# Substitutions in a minibinder against a Sphingosinicellaceae extensin family protein

Target: MKAWPLLLAAALAACGRPGPAPAPPPGRDPALKAYADLGRDPALCRAALERMGIRPTIVQGRAGPGGCGYGWAVSRQPAPPGNPRWLPDQPVTSCAVAAALTRWEQDVLQPAARRHLGEAVVAIRHFGGYGCRPISNRPGAQLSEHARANAVDIGSFRLASGRDITVLKHWSGNAAERAFLREIRNGACRHFGTTLSPDYDAPHADHLHVDQAARSQPFCR

Starting binder: MELGPGYEEYLQYSRFLELHGFKVEFHRDYMEARKDGKRYRFYYSESEDRLDRFLLKRGIPFYFY

A model of the two together, with the target as the first chain:
Amino acid sequence: MKAWPLLLAAALAACGRPGPAPAPPPGRDPALKAYADLGRDPALCRAALERMGIRPTIVQGRAGPGGCGYGWAVSRQPAPPGNPRWLPDQPVTSCAVAAALTRWEQDVLQPAARRHLGEAVVAIRHFGGYGCRPISNRPGAQLSEHARANAVDIGSFRLASGRDITVLKHWSGNAAERAFLREIRNGACRHFGTTLSPDYDAPHADHLHVDQAARSQPFCR
Amino acid sequence: MELGPGYEEYLQYSRFLELHGFKVEFHRDYMEARKDGKRYRFYYSESEDRLDRFLLKRGIPFYFY
């Protein structure tokens, strides 16, 4: 059960005892904060990823127009079987994204693949991390999290047999394919500030988008 | 093979090309798109204008999300 009900701690006005005070608004989700905190220091990032079994490369920063860029980022070495290879090459992302991808792969992706598809994922095809373009390519539009390497778009998953599960084709595929894709989308919401899927809108019909936008609660669609 | 600088800008292009029936491969210095026995190369060192015109000529929409 992933949704803790926001228990309205309704005041039970029993005789002589005051009901509980209203809870303050929730602060930032602790898991999301933990990932975000890794972005403050490359040494903390390296140590955390290594503890998860990932060898990182710290990537020098870049600047782009309109506030694009990042001070530093990371690239992850694959660590099969838990952490598959990414195609055409490993994305460069914020540490918050890299750490969340690492845990999502180990704790969500591979278990879901074994349970629903009977085999492991050996490669992931992605459509990019860093990209310096306004949302919808409109001048003056807000920059996406891709503009700070704080996002990744994921298109398909190659299984050990060589079979490909593609978001575009298999979001409405057979029962096992649908269950796999929903489970990994839903599980991403425990690791990322934003998870978007074909359920969100038509422009996301062919991929899952994950990012580490600063949010008090995950946004999942 | 390690991909050369600038390839990242082409990843979203590859998505829209694939949606429109191209087979896309990334090489060290360029992205190659193939369809109907023809092959087209887009070097990472070049302006994206040529690729933008290529998509426009073929009616392939391109959006960044």

All structures and binding effects described here were computed, and none was measured in an experiment.

## E2K/P5E/L11A

E2K/P5E/L11A came out ahead of the starting binder in the prediction and became the reference, the best design so far. In the binder's first helix, Glu5 formed a salt bridge with target Arg62, where proline had made no steady contact. Leu11 had packed against target Pro88, Phe127 and Gly128, whereas Ala11 only brushed the last two, and loop residue Lys2 grazed target Asp89. Binder Leu3 and Tyr7 gained hydrogen bonds to the Asp89 loop, while Gln12 and Arg15 lost some of theirs. The smaller alanine may have let the helix settle differently, but no substitution was tested alone.

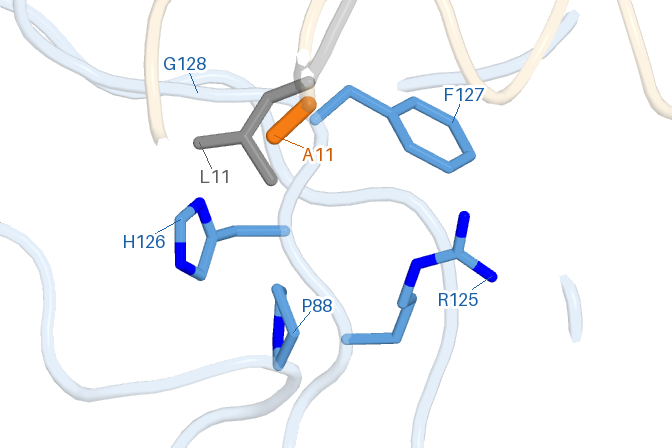
L11A near target Pro88, Phe127 and Gly128, with the old side chain gray, the new one orange and target residues blue. In every panel, a dashed line is a polar contact in that particular model; a bond that most other predictions lack is treated as absent in the text.

## E8Q

The calculation rated E8Q about level with the reference, which was kept. From the first helix, Glu8 had packed on target Pro91 and hydrogen-bonded to the backbone of Val92, Gly129 and Tyr130. Gln8 retained only the Val92 bond but packed on both Pro91 and Val92, suggesting that the negative charge was dispensable.

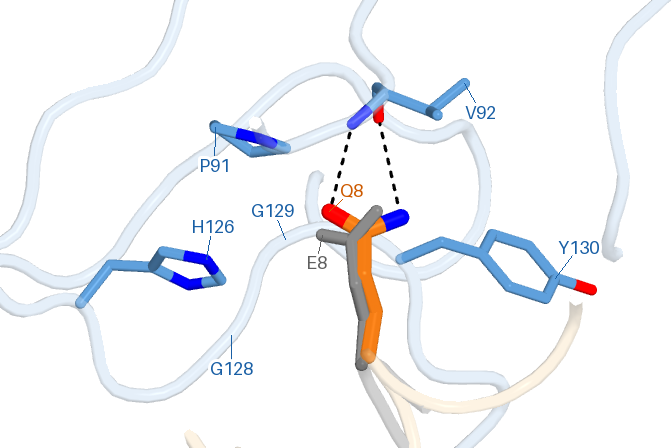
E8Q beside target Pro91, Val92, Gly129 and Tyr130.

## Y7F/R15I/L19N/Y63V

This mutant, Y7F/R15I/L19N/Y63V, was disfavored by the calculation. Binder Phe7 preserved the ring's packing but, lacking a hydroxyl, lost the hydrogen bonds to target Asp89, Gln90 and His126. Ile15 still lay against target Phe127 and Asp206 without arginine's salt bridge, although Asn19 gained a hydrogen bond to Asp206. In the binder's C-terminal loop, Val63 packed on target Ser136 instead of Pro203. The lost polar contacts were a plausible cause, though the four effects could not be separated.

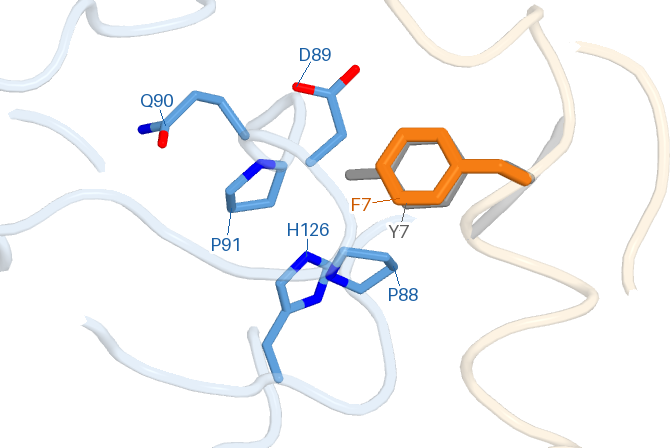
Y7F beside target Pro88, Asp89, Gln90 and His126.

## E8L/E18A/L19I

E8L/E18A/L19I fell far behind in the prediction, and the binder could not be placed on the target with confidence. All three substitutions lay in the first helix. Leucine could not supply Glu8's hydrogen bonds to the target backbone, and alanine could not replace Glu18's salt bridge with target Arg125. Leu19 had been only a marginal contact, so the polar losses seemed the likelier explanation.

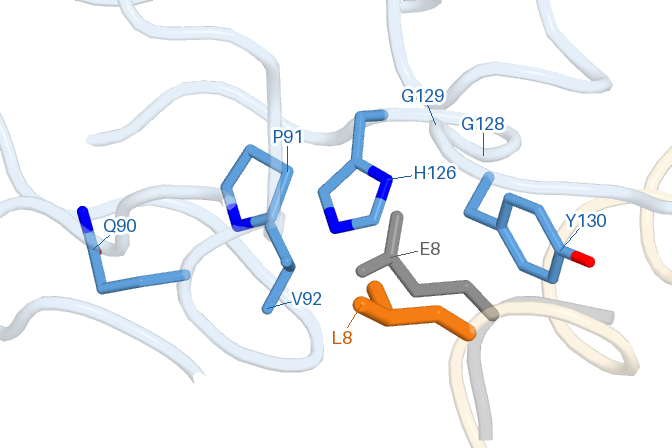
E8L with target Pro91, Val92, Gly129 and Tyr130.

## E8L/S14I

The calculation strongly disfavored E8L/S14I, again yielding no reliable binding geometry. Besides removing Glu8's polar group, it replaced binder Ser14, which had hydrogen-bonded to target Arg125, with a branched hydrocarbon. Leu8 was common to both unplaced mutants, but each also removed a partner of Arg125, leaving either explanation open.

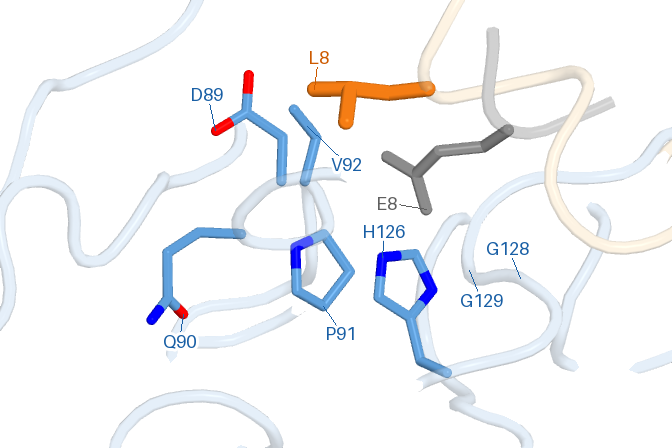
E8L with target Gln90, Pro91, Val92 and Gly129.

## L3I/E8R

With L3I/E8R, the binder came out far behind the reference in the prediction. Ile3 kept leucine's packing on target Pro88 but lost its contacts with Asp89. Arg8 rested on target Val92 without any of glutamate's backbone hydrogen bonds, perhaps because it was too long for the site. The binder's Glu5 also lost its salt bridge to target Arg62, and Tyr7 its hydrogen bond to target His126.

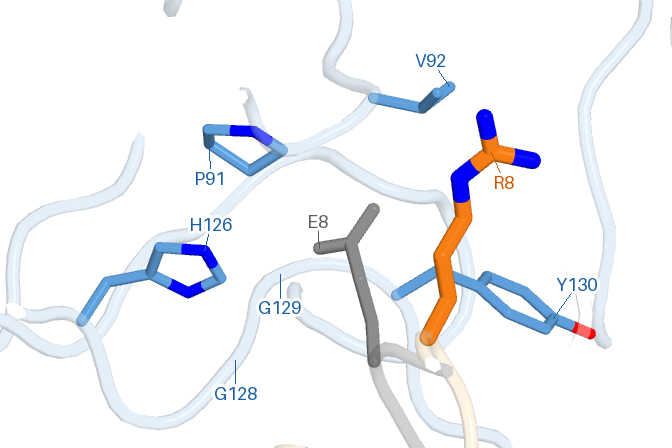
E8R near target Pro91, Val92, Gly129 and Tyr130.

## Q12H

Q12H was favored by the calculation and became the reference. Binder Gln12, in the first helix, had made a backbone-to-backbone hydrogen bond with target Phe127 and another bond to the Tyr130 backbone. His12 kept these, added bonds to the Phe127 and Gly129 backbone, and packed on Phe127, Gly128 and His146. A flat, polar ring probably suited the exposed backbone of this glycine-rich stretch, outweighing the loss of binder Glu8's bond to Tyr130.

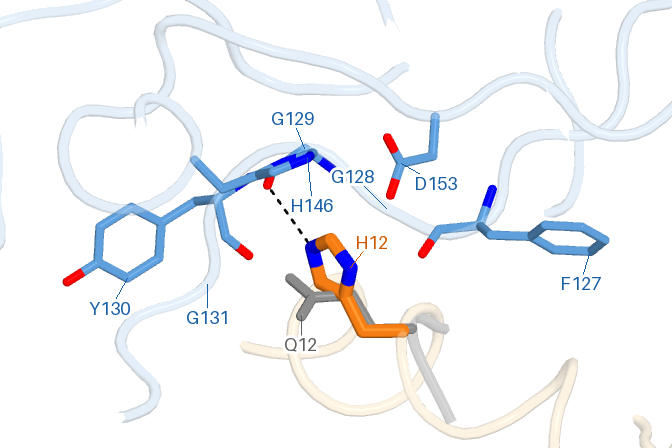
Q12H among target Phe127, Gly128, Gly129, Tyr130 and His146.

## M1D/Y7R

The prediction put M1D/Y7R far behind. Binder Met1 had only grazed target Asp89, and Asp1 made no lasting contact. Tyr7 had packed and hydrogen-bonded between the target's Pro88 to Gln90 loop and His126, whereas Arg7 merely brushed Pro88 and Asp89. Binder Leu3 lost its hold on that loop too. Removal of the aromatic ring was the likelier cause, and a positive charge near Asp89 evidently did not compensate.

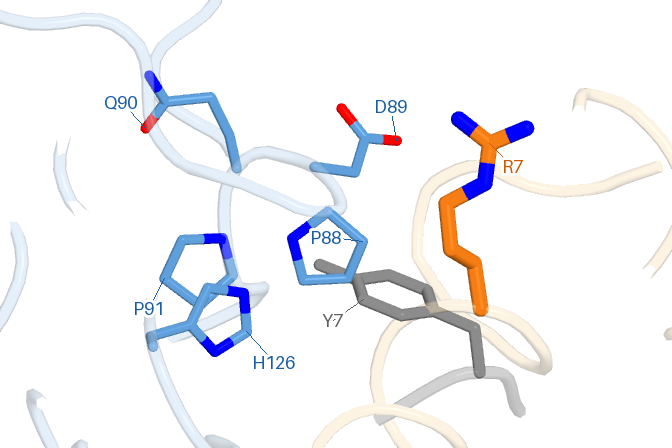
Y7R beside target Pro88, Asp89, Gln90 and His126.

## G4S/E8Q/D49E/L56E

G4S/E8Q/D49E/L56E came out ahead in the prediction, and all four substitutions were carried forward. Binder Gln8 kept the hydrogen bond to the target's Val92 backbone and packed on that residue, giving up glutamate's contacts with Pro91, His126 and Gly129. Loop position 4 and second-helix positions 49 and 56 had no steady target contact before or after. Elsewhere, binder Phe62, Tyr63 and Phe64 gained packing on target Arg133, Ser136 and Gly131, respectively. Since E8Q alone had been neutral on an earlier reference, the gain could not be assigned to it.

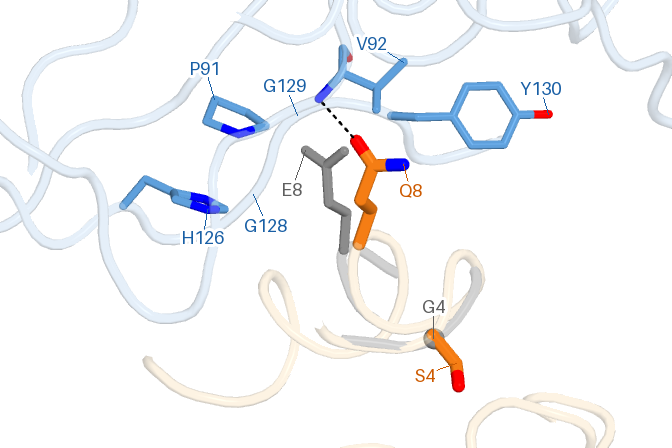
E8Q and G4S, shown with target Pro91, Val92, His126 and Gly129.

## Y65K

The calculation disfavored Y65K. The binder's terminal Tyr65 had packed among target Ile135, Leu196, His204 and His209, with its backbone hydrogen-bonded to Ser144. Lys65 retained only the His204 contact. A thin, charged side chain apparently could not replace a broad ring among these aliphatic and histidine residues.

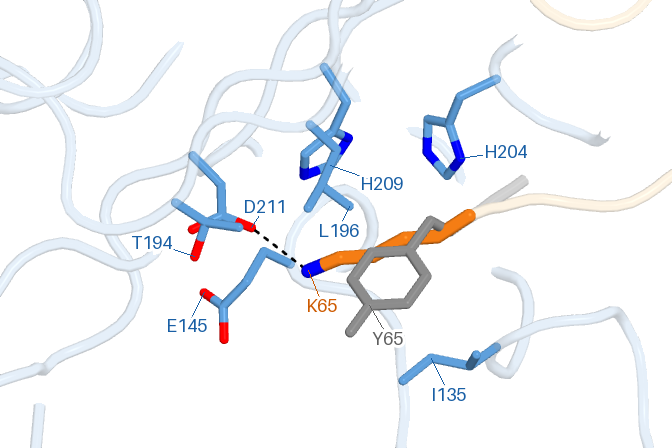
Y65K near target Ile135, Leu196, His204 and His209.

## L3R/R15E/F26L

L3R/R15E/F26L was strongly disfavored by the calculation, and the binder shifted on the target. Arg3 and strand residue Leu26 made no steady contact, where Leu3 and Phe26 had both packed on target Pro88. Binder Glu15 paired with target Arg125, abandoning the Asp206 partner of Arg15, and Tyr7 lost its packing on Pro88 and Asp89. The charge reversal and the loss of nonpolar cover on Pro88 may both have contributed.

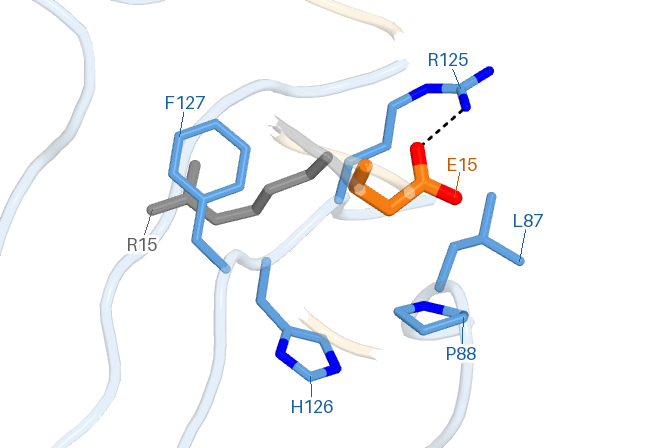
R15E near target Leu87, Arg125 and Phe127, with the old binder laid onto the new pose.

## H12T

H12T finished behind the reference in the prediction. Binder Thr12 maintained the hydrogen bonds to the target's Phe127 backbone but lost those to Gly129 and Tyr130, along with the packing on Gly128 and His146. Binder Phe62 and Phe64 also lost some packing. Threonine was probably too short to span a site that glutamine had partly reached and histidine had filled more fully.

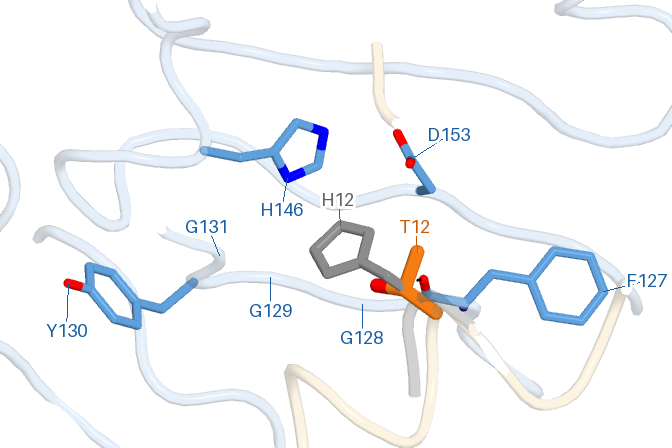
H12T among target Phe127, Gly128, Gly129, Tyr130 and His146.

## L19M/F64Y

L19M/F64Y landed far behind in the prediction. Binder position 19 remained a marginal contact. In the C-terminal loop, Tyr64 gained hydrogen bonds to the backbone of target Gly131, Cys132 and Arg133, but lost Phe64's packing on Ser144 and its backbone pairing with Ser136. Neighboring Tyr65 lost its bond to Ser144 and its packing on Leu196 and His209, though it gained a bond to His209. Accommodating the added hydroxyl may have displaced the loop, but F64Y was not tested alone.

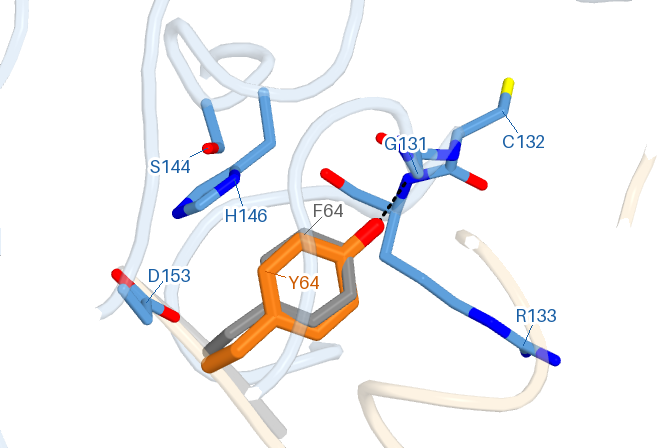
F64Y beside target Gly131, Cys132, Arg133, Ser144 and His146.

## K23E/S45P

The calculation favored K23E/S45P, which became the reference. Neither binder position 23, in the first strand, nor loop position 45 contacted the target steadily before or after. Binder Gln8 gained a hydrogen bond to the target's Gln90 backbone, and Ala11 packed on target Phe127. Proline may have stiffened its loop, but the contacts offered no direct explanation.

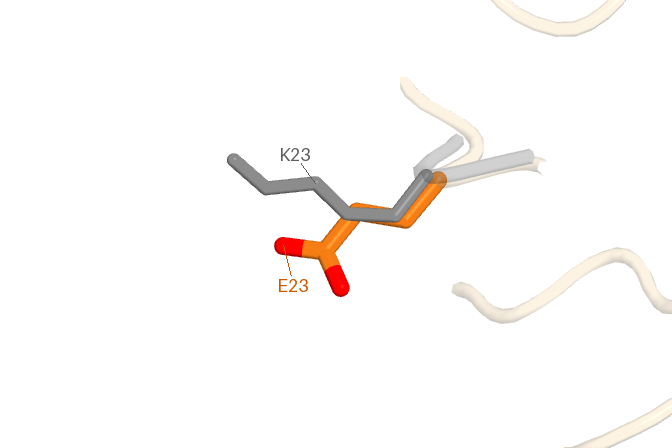
K23E, with no target residue close enough to be drawn.

## R15Q/F62W

R15Q/F62W came out far behind in the prediction. Binder Gln15 still packed on target Phe127 and Asp206 but lost arginine's salt bridge to Asp206 and hydrogen bond to the Pro203 backbone. Binder Phe62 had packed on target Arg133 and bonded through its backbone to Asn137, whereas the larger Trp62 only skimmed both. Tyr7 also lost contact with target His126. Every replacement of Arg15 had accompanied a poorer prediction, though always alongside other substitutions.

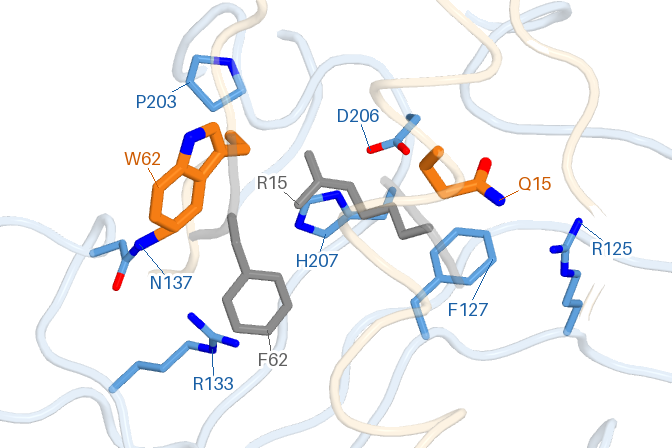
R15Q and F62W with target Phe127, Arg133, Asn137, Pro203 and Asp206.

## E9K

E9K was disfavored by the calculation. Both side chains packed on target Tyr130 from the first helix, but Glu9 had formed a salt bridge with target Arg62, whereas Lys9 placed a like charge beside it. With that packing preserved, the exchange of attraction for repulsion was the likely cause.

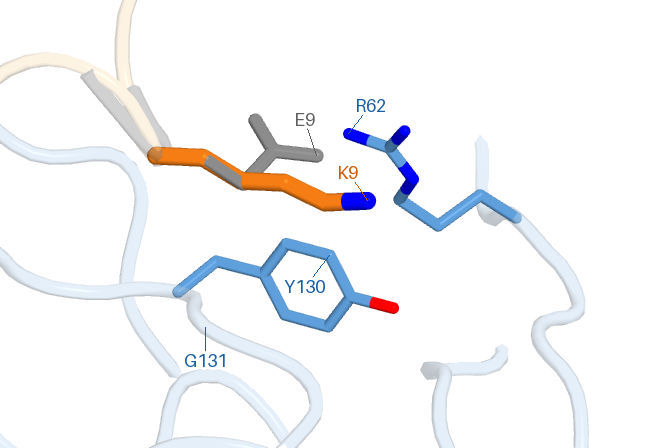
E9K beside target Arg62 and Tyr130.

## The final design

The best design was the reference established by K23E/S45P. It carried E2K/G4S/P5E/E8Q/L11A/Q12H/K23E/S45P/D49E/L56E, came out far ahead of the starting binder in the prediction, and had a confidently modelled interface.

Final binder: MKLSEGYQEYAHYSRFLELHGFEVEFHRDYMEARKDGKRYRFYYPESEERLDRFLEKRGIPFYFY

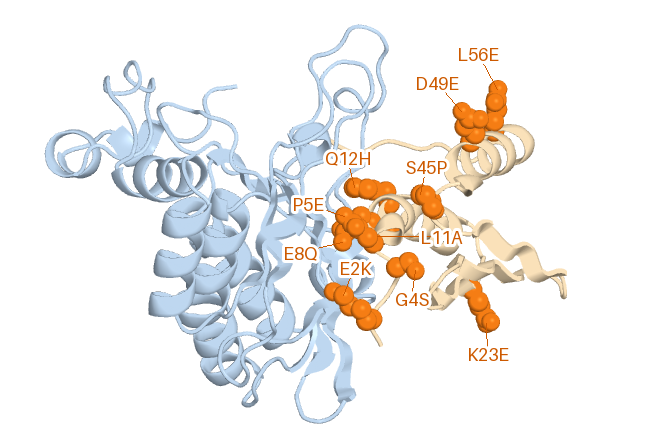
The final complex, with the target pale blue, the binder pale orange and side chains that differ from the start as orange spheres.

## What the predictions favored for this target

The binder's first helix and C-terminal loop carried most of the modelled interface. Single substitutions gave the clearest guidance: histidine at 12 against the target's Phe127 to Tyr130 backbone, an acidic residue at 9 facing Arg62, and tyrosine at 65 among Ile135, Leu196 and the nearby histidines. Position 8 accepted glutamate or glutamine, both able to hydrogen-bond to the target's Val92 backbone.

Combined mutants, less conclusively, favored keeping binder Leu3, Tyr7 and Phe26 around target Pro88, Arg15 opposite Asp206, and Ser14 and Glu18 beside Arg125. They also supported phenylalanine at 62 and 64, packed on target Arg133, which formed salt bridges with binder Glu48 and Asp52 as well. A small alanine sufficed at 11.

The predictions argued against threonine at 12, lysine at 9 or 65, and mutants that put leucine or arginine at 8, stripped the polar groups from the first helix, or enlarged the rings at 62 and 64. Overall, they favored matched charges, polar side chains that reached exposed target backbone, and aromatic rings sized to leave the binder's backbone hydrogen bonds intact.